# Minibinder design review: NADPH-dependent 1-acyldihydroxyacetone phosphate reductase

The target is NADPH-dependent 1-acyldihydroxyacetone phosphate reductase from Agaricomycetes incertae sedis.

Target sequence: MQASTNPKSPIVLITGCSSGGIGYALCEAFAAQGCIVYATSRRLESMSTLTHPSIHCLEMDVTSDHSVKNGVEQVIHEAGRVDFAIANAGIPCYGPVLDLSIEDAKATMDTNVLGVLRLAQAVLPHMASRQQGTFMTLGSVSGYSAVPWGGFYCASKAAANLLTETLQMEAQALSPHIAVTLVVAAAVRTKFPSNSKFRLPESSLFGFCAPKIKSVAEIPLGDSVMAPSQFADSVVQAALKKPRSSQSLYYGTHTIIFWILRLLPIWLSHWVFWKLYGGEKSHEGKI

Starting binder: PNFPYPGDSPEENRKVLRKRYGDALPFLIWVYREYKAEYGEKYPERVAYIERIIEAVYEVYKAL

A model of the two together, with the target as the first chain:
């Protein structure tokens, strides 16, 4: 049965929609604007509180070609099209670079980078055949800045940001009606950092920085950090604005700081990042 | 680089830029004071460079 609704109701597909995250908030924000939303996650139960009648929950594992391909085909079968596809699924990978698990780094790359690629490859051919659609990546300011203790997460977001920017240029060659949007998220108050189980090993060369290493996961949890609903409302308003065009959107707390740090010479920006997040140095006395 | 503007008109874009540059100044002044305190004797030319960044940002802010 084809789920064809009002032709003006955009069909939205979002990955990584577990409760407590940006994807979840995006589902609610798109639905509040009259969109039909296909919310996806590895496990349906993680989305059980998405009860809006315009939200349809679907299992999808972005690390599986088969799962992504089948999920996109199901949305197209039921709704006839995908007007917005948002690659939001991601996992943290924090810690000192020298202490990172290779296995965790591979998993992070597979989700945060290849998961974007898999969704793009599954959905953009359909958008191109229709000469209409928007693909969006949830990128990060951490993809443009080296942050102490950001671990492999920063590297994965750099790859995701750049992959999406490349796709922005390539999609323009396909059609002026295909848009590719990079959402460059700064701090948003989510449960994302608490999903990390990184523990500093006893063998670490960075034991003297342990409190600061732990605190990196807490940056987006403060009460002054932008709420996920506020972030999602901004993203959805920009995404639905006409005419639709490829763009890069900067939202979240500390956007100004990261914007400034991209303009500074590297010796200054590295000093600032260390001052804010790094902690003590092993070769200097205490301050 | 193509820092996005959320507004859709020249006036709205100017308001966004004015806020960004105005918010940038307290952060840059903090950077200046902290860097000067730590490296002012060792790297006076870098402190002068930071001062010029602040002056340039302030001039843009005034123009917005």

All structures and binding outcomes here are computed rather than measured, and may be mistaken.

## 1. Glu34Arg

As a result of Glu34Arg, predicted affinity is lost. Glu34, in the binder's first helix, lies against target Trp271 and forms a salt bridge with target Lys275. Arginine keeps only the tryptophan contact, and binder Trp30 also loses the lysine. Placing like charges together is the likely cost.

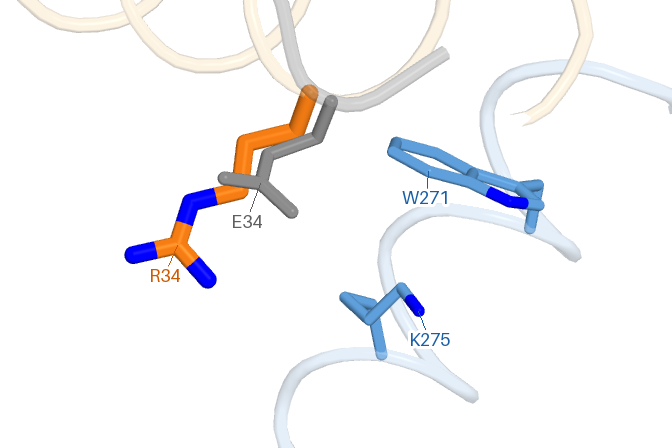
Glu34Arg beside target Trp271 and Lys275, with the old side chain gray, the new one orange and target residues blue. Dashes in these pictures mark polar contacts in a single prediction; some don't hold up in repeat predictions, and the text doesn't count them.

## 2. Phe27Tyr

Versus the parent, still the starting design, Phe27Tyr is predicted to be the weaker binder. Phe27, also in the first helix, nestles among target Ile257, Leu261 and Val272. Tyrosine keeps Ile257 but trades the others for target Ile256, suggesting that this greasy patch accommodates a hydroxyl poorly.

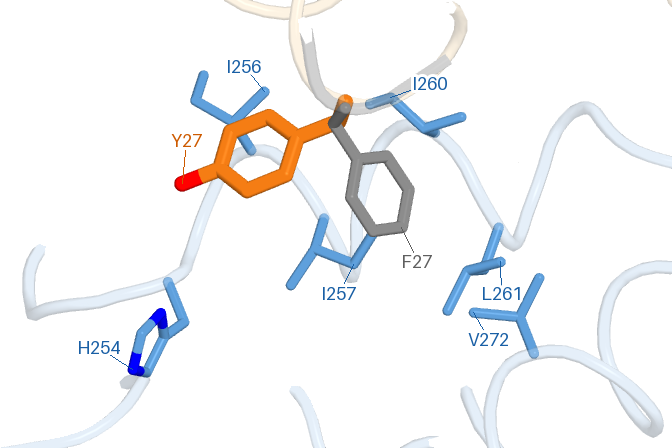
Phe27Tyr with target Ile256, Ile257, Leu261 and Val272.

## 3. Tyr35Ile

For Tyr35Ile, the computed call is much worse. The parent's first-helix ring rests against target Trp267, Leu268 and Trp271. The mutant yields no reliable bound structure, so its contacts are unknown, but a short, branched side chain plausibly cannot cover the tryptophans as a flat ring does.

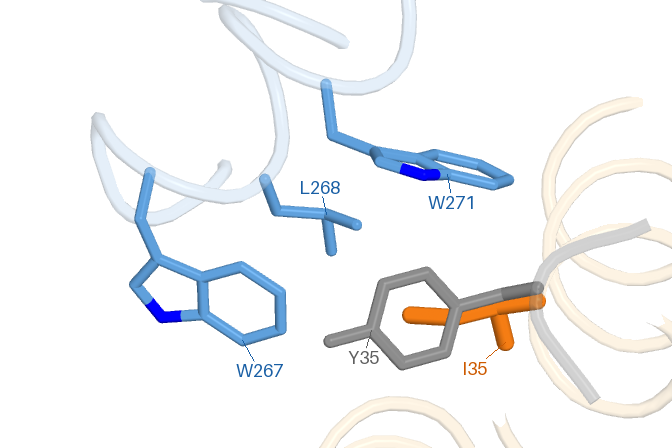
Tyr35Ile with target Trp267, Leu268 and Trp271.

## 4. Pro4Thr/Tyr21Leu/Glu34Leu

Once Pro4Thr/Tyr21Leu/Glu34Leu is introduced, the binder is expected to become weaker. In the parent, Pro4 in the N-terminal loop touches target Tyr250, Tyr21 in the first helix touches target Trp259, and Glu34 pairs with target Lys275. Leucine cannot make that salt bridge, but the mutant's placement is uncertain and no single replacement can be blamed.

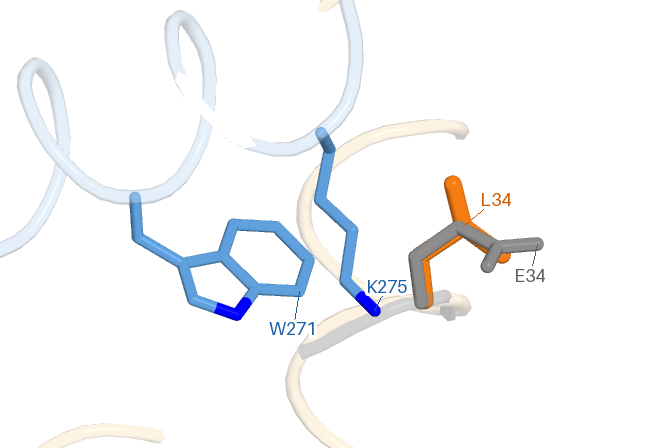
Glu34Leu with target Trp271 and Lys275.

## 5. Ser9Asp/Arg20Leu/Tyr35Phe

The predicted affinity conferred by Ser9Asp/Arg20Leu/Tyr35Phe roughly equals the parent's, and the parent stays. Binder loop position 9 makes no lasting contact either way. In the first helix, Leu20 keeps arginine's contact with target Ile256 and adds Trp259, while Phe35 holds target Trp267 and Trp271 but loses Leu268. Binder Asp8 loses its salt bridge to target Lys241. The ring at 35 seems to matter more than its hydroxyl, though gains and losses may cancel.

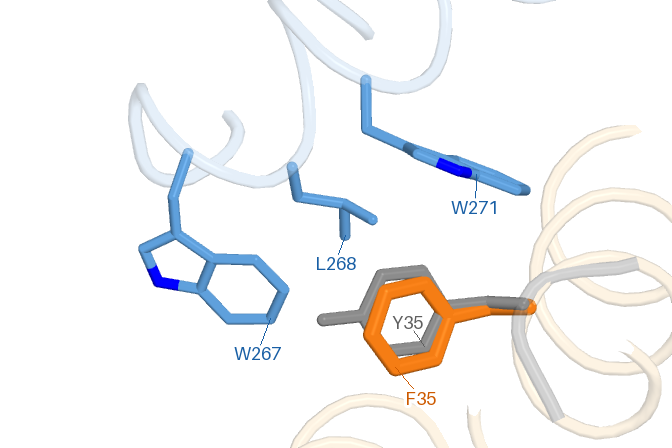
Tyr35Phe with target Trp267, Leu268 and Trp271.

## 6. Arg46Val

The Arg46Val mutant is predicted to bind less strongly. Arg46, in the binder's second helix, lies against target Trp267, a suitable partner for a long, cationic side chain. Valine may be too short and is less favorable in a helix, but there is no dependable model of the complex to check this against.

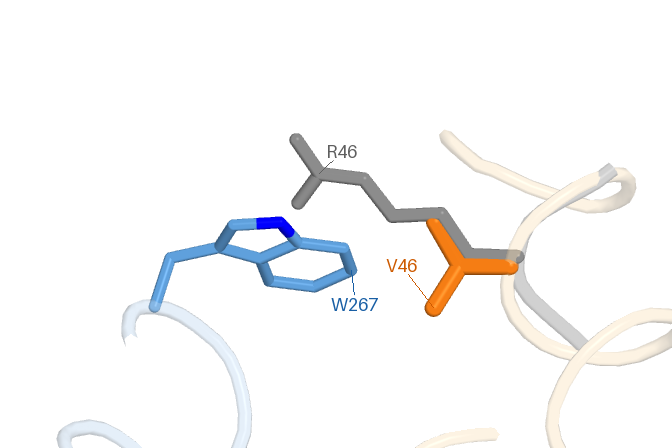
Arg46Val with target Trp267.

## 7. Glu38Ile

Glu38Ile leads to a loss of predicted affinity. Glu38, late in the binder's first helix, hydrogen-bonds to target Trp271. Isoleucine cannot accept that bond and only grazes the ring, so it apparently offers too little in exchange.

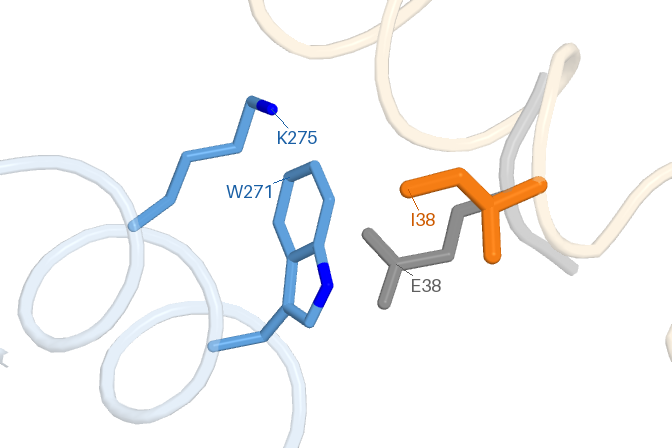
Glu38Ile with target Trp271 and Lys275.

## 8. Arg20Glu

Against the parent, Arg20Glu is predicted to be the stronger binder, and it becomes the new parent. Glutamate keeps arginine's contact with target Ile256 and adds hydrogen bonds to the backbone of target Thr255 and Ile256. These residues begin a helix, where exposed amide groups and a partial positive charge should suit a carboxylate.

The binder also shifts. Its Phe3 and Tyr21 reach target Ile256, and its Pro6 reaches target Tyr251. Meanwhile, binder Pro4 leaves target Tyr250, binder Phe27 leaves target Val272, and the salt bridge from binder Asp8 to target Lys241 breaks.

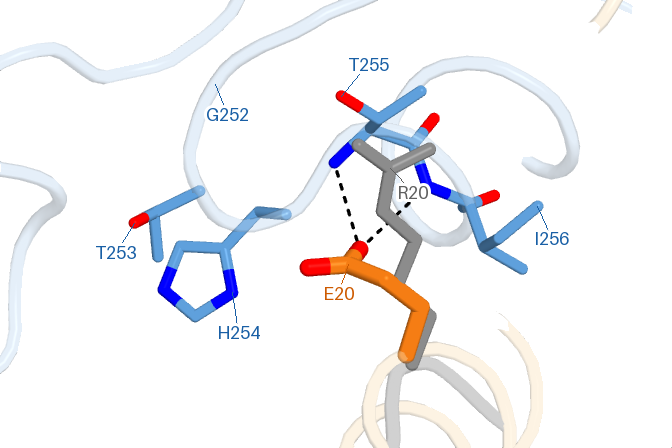
Arg20Glu with target Gly252 through Ile256, the old binder laid onto the new pose.

## 9. Lys42Glu

For Lys42Glu, the computed call is no real difference, and the parent is retained. Neither side chain makes steady contact with the target from this end of the binder's first helix, which probably explains why reversing the charge matters so little.

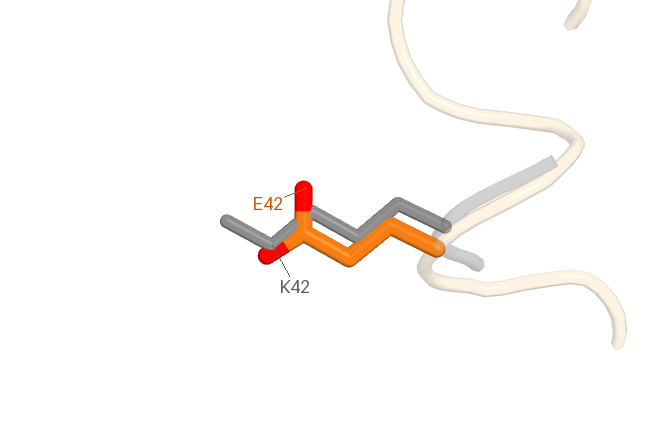
Lys42Glu, with no target residue close enough to draw.

## 10. Tyr5Arg/Val16Phe/Ile29Arg

With Tyr5Arg/Val16Phe/Ile29Arg in place, the binder is predicted to become tighter, and all three replacements carry forward. In the binder's loop, Tyr5 brushes target Tyr250, Tyr251 and Thr255, and Arg5 similarly skims target Leu249 and Tyr250. In the first helix, position 29 stays off the interface, while Phe16 reaches target Tyr251 and Thr255, which valine does not. That added packing is a plausible contributor, but this mutant cannot separate the effects.

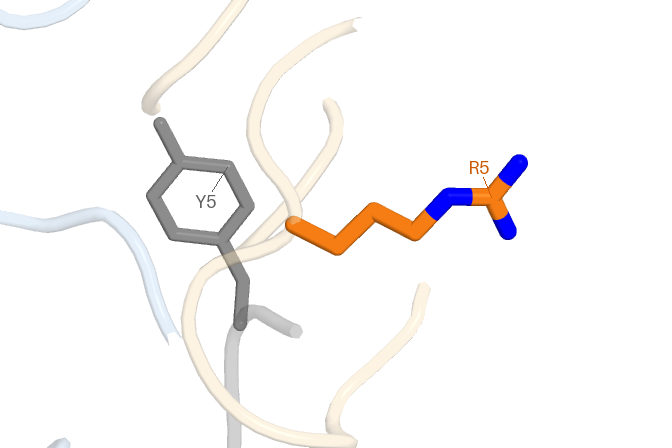
Tyr5Arg, with the old binder laid onto the new pose and no target residue close enough to draw.

## 11. Pro4Asn

The modelled affinity conferred by Pro4Asn exceeds the parent's, so this mutant takes over as parent. Pro4 by now touches target Thr255 and Ile256, whereas Asn4 has no steady partner. The gains lie elsewhere: binder Pro1 settles against target Tyr250 and Trp259, and binder Arg5 hydrogen-bonds to target Ser234. Asparagine may allow a better-fitting loop shape. This need not hold for any proline substitute, since the earlier mutant containing Thr4 fares worse.

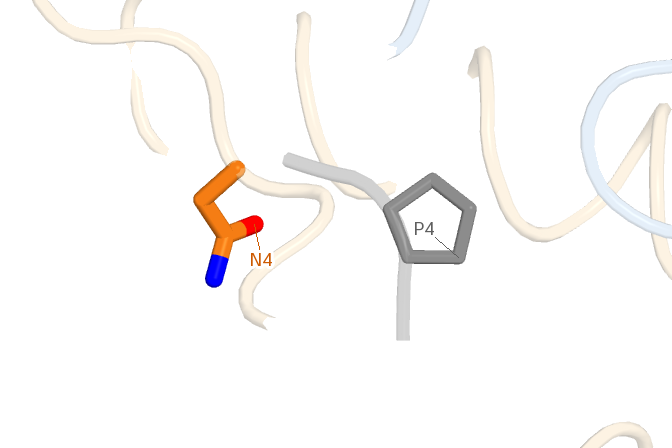
Pro4Asn, with the old binder laid onto the new pose and no target residue close enough to draw.

## 12. Phe16Asn

The Phe16Asn mutant is expected to bind far less strongly. The parent's ring now contacts target Met226, Tyr251, Gly252 and Thr255, and asparagine holds none of them. Binder Pro6 gains target Gln237 but loses its backbone hydrogen bond to target Ala238. Binder Arg5 leaves target Tyr251, and binder Asp8 loses its bond to target Ser234. A large nonpolar side chain at 16 appears both to fill this site and to steady the loop.

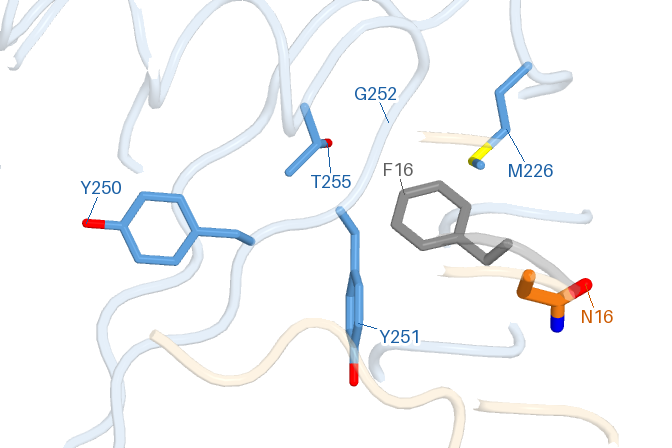
Phe16Asn with target Met226, Tyr251, Gly252 and Thr255.

## 13. Pro6Ser

Predicted affinity falls as a result of Pro6Ser. Binder Pro6 sits against target Ala238 and Lys241, with a backbone-to-backbone hydrogen bond to Ala238. Serine only brushes target Ala238 and Gln247. Binder Pro1 also loses target Tyr250, and binder Phe16 loses target Gly252 and Thr255. Proline's rigidity probably holds the loop in register.

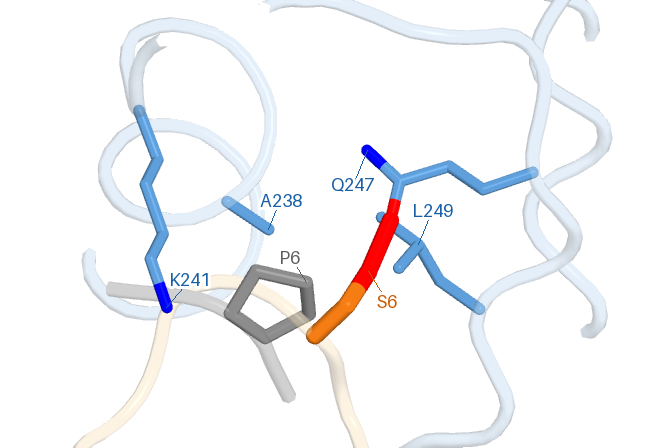
Pro6Ser with target Ala238, Lys241 and Gln247.

## 14. Asp8Leu

Compared with the parent, Asp8Leu is predicted to be the weaker binder. Leucine at this loop position still touches target Ser234 but cannot make aspartate's hydrogen bond. Binder Phe16 and Leu17 also lose target Gly252 and Ile256, respectively. The serine seems to need a polar partner.

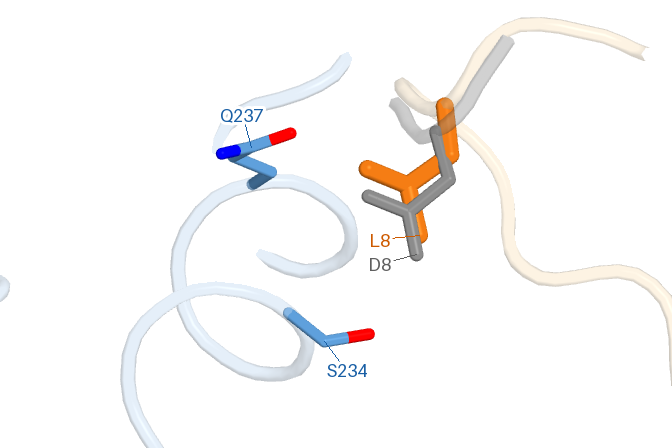
Asp8Leu with target Ser234 and Gln237.

## 15. Glu20Gln

For Glu20Gln, the computed call is much worse. Binder Glu20 lies against target Thr253, His254 and Ile256 and bonds to the backbone of His254, Thr255 and Ile256. Glutamine exchanges the His254 bond for one to target Gly252 and keeps side-chain packing only with Ile256. Binder Arg5 loses its bond to target Ser234, and binder Pro6 moves from target Ala238 and Lys241 to Leu249. Since the two side chains are similar in size, the charged carboxylate is probably what matters.

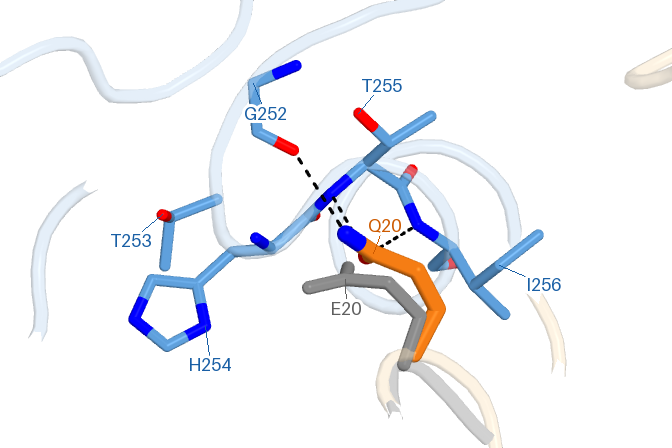
Glu20Gln with target Gly252 through Ile256.

## 16. Glu20Gln/Tyr35Asn/Arg46His

Once Glu20Gln/Tyr35Asn/Arg46His is introduced, the binder is predicted to become much weaker. Gln20 again misses the backbone of target His254. Asn35 keeps target Trp271 but loses Trp267 and Leu268, while His46 preserves arginine's contact with Trp267. Binder Tyr39 and Tyr49 gain target Trp271 and Leu268, respectively, but binder Pro6 and Asp8 lose their hydrogen bonds and Phe16 leaves target Tyr251. Glu20Gln is very costly alone, so the other replacements cannot be judged here.

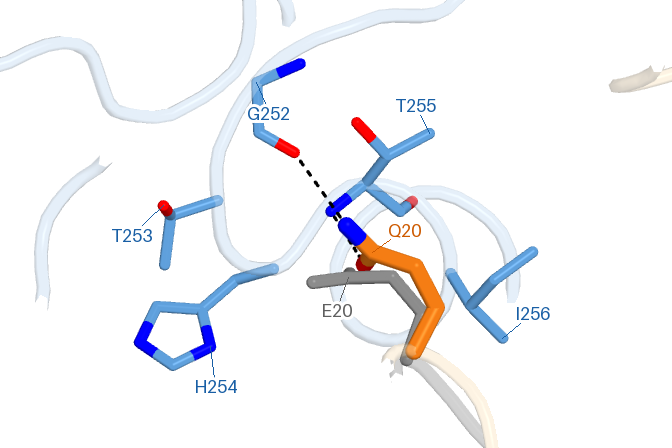
Glu20Gln in the triple mutant, with target Gly252 through Ile256.

## 17. Pro1Thr/Leu17Gln/Ala24Leu

The predicted affinity conferred by Pro1Thr/Leu17Gln/Ala24Leu trails the parent's by a wide margin. Thr1 gives up proline's contacts with target Tyr250 and Trp259. In the first helix, Gln17 only grazes target Ile256, where leucine sits firmly, and Leu24 presses on target Ile257, where alanine lightly touches Ile256, Ile257 and Ile260. Binder Arg5 loses its bond to target Ser234, and binder Pro6 moves its backbone bond from target Ala238 to Lys241. Lost nonpolar contact and crowding are both possible causes, and the replacements cannot be told apart.

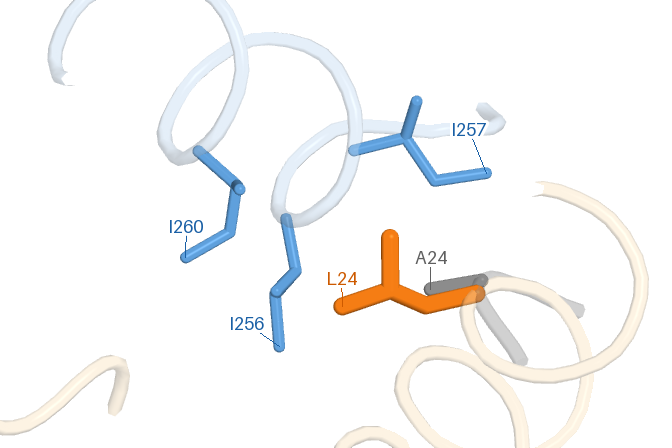
Ala24Leu with target Ile256, Ile257 and Ile260.

## Best design and what the target favors

The best design is mutant 11, which carries Pro4Asn/Tyr5Arg/Val16Phe/Arg20Glu/Ile29Arg. It is predicted to bind far better than the starting design, with a confidently modelled interface.

Final binder: PNFNRPGDSPEENRKFLRKEYGDALPFLRWVYREYKAEYGEKYPERVAYIERIIEAVYEVYKAL

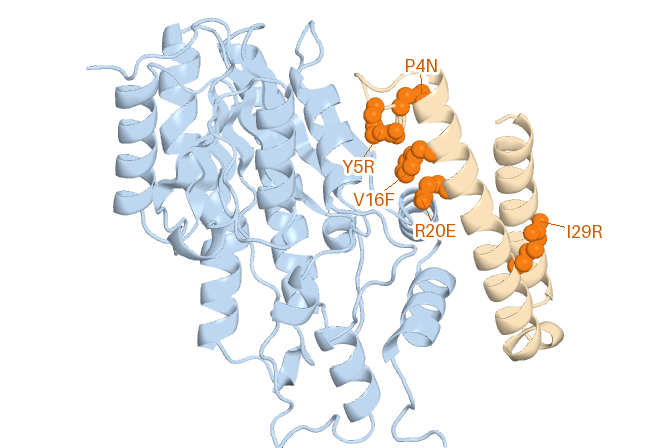
The final complex, with the target pale blue, the binder pale orange and side chains that differ from the start as orange spheres.

The predictions favor a binder that covers the target's nonpolar helical surface and anchors itself with well-placed acids. The strongest preferences are for glutamate at binder position 20, against the backbone of target His254 to Ile256; a large nonpolar ring at 16, against target Met226 and Tyr251; and an aromatic ring at 35, against target Trp267 and Trp271.

In the binder's helices, they also favor Phe27 against target Ile257 and Leu261, Glu34 opposite target Lys275, Glu38 bonding to target Trp271, and Arg46 beside target Trp267. In its loop, they favor Asn4, a rigid Pro6 at target Ala238, and Asp8 at target Ser234. Charge at binder position 42 appears to matter little.

The models argue against neutralizing binder position 20, putting small nonaromatic side chains at 16 or 35, adding a hydroxyl at 27, placing a positive charge at 34, shortening 46 to valine, or trading the hydrogen bonds at 8 and 38 for aliphatic contact.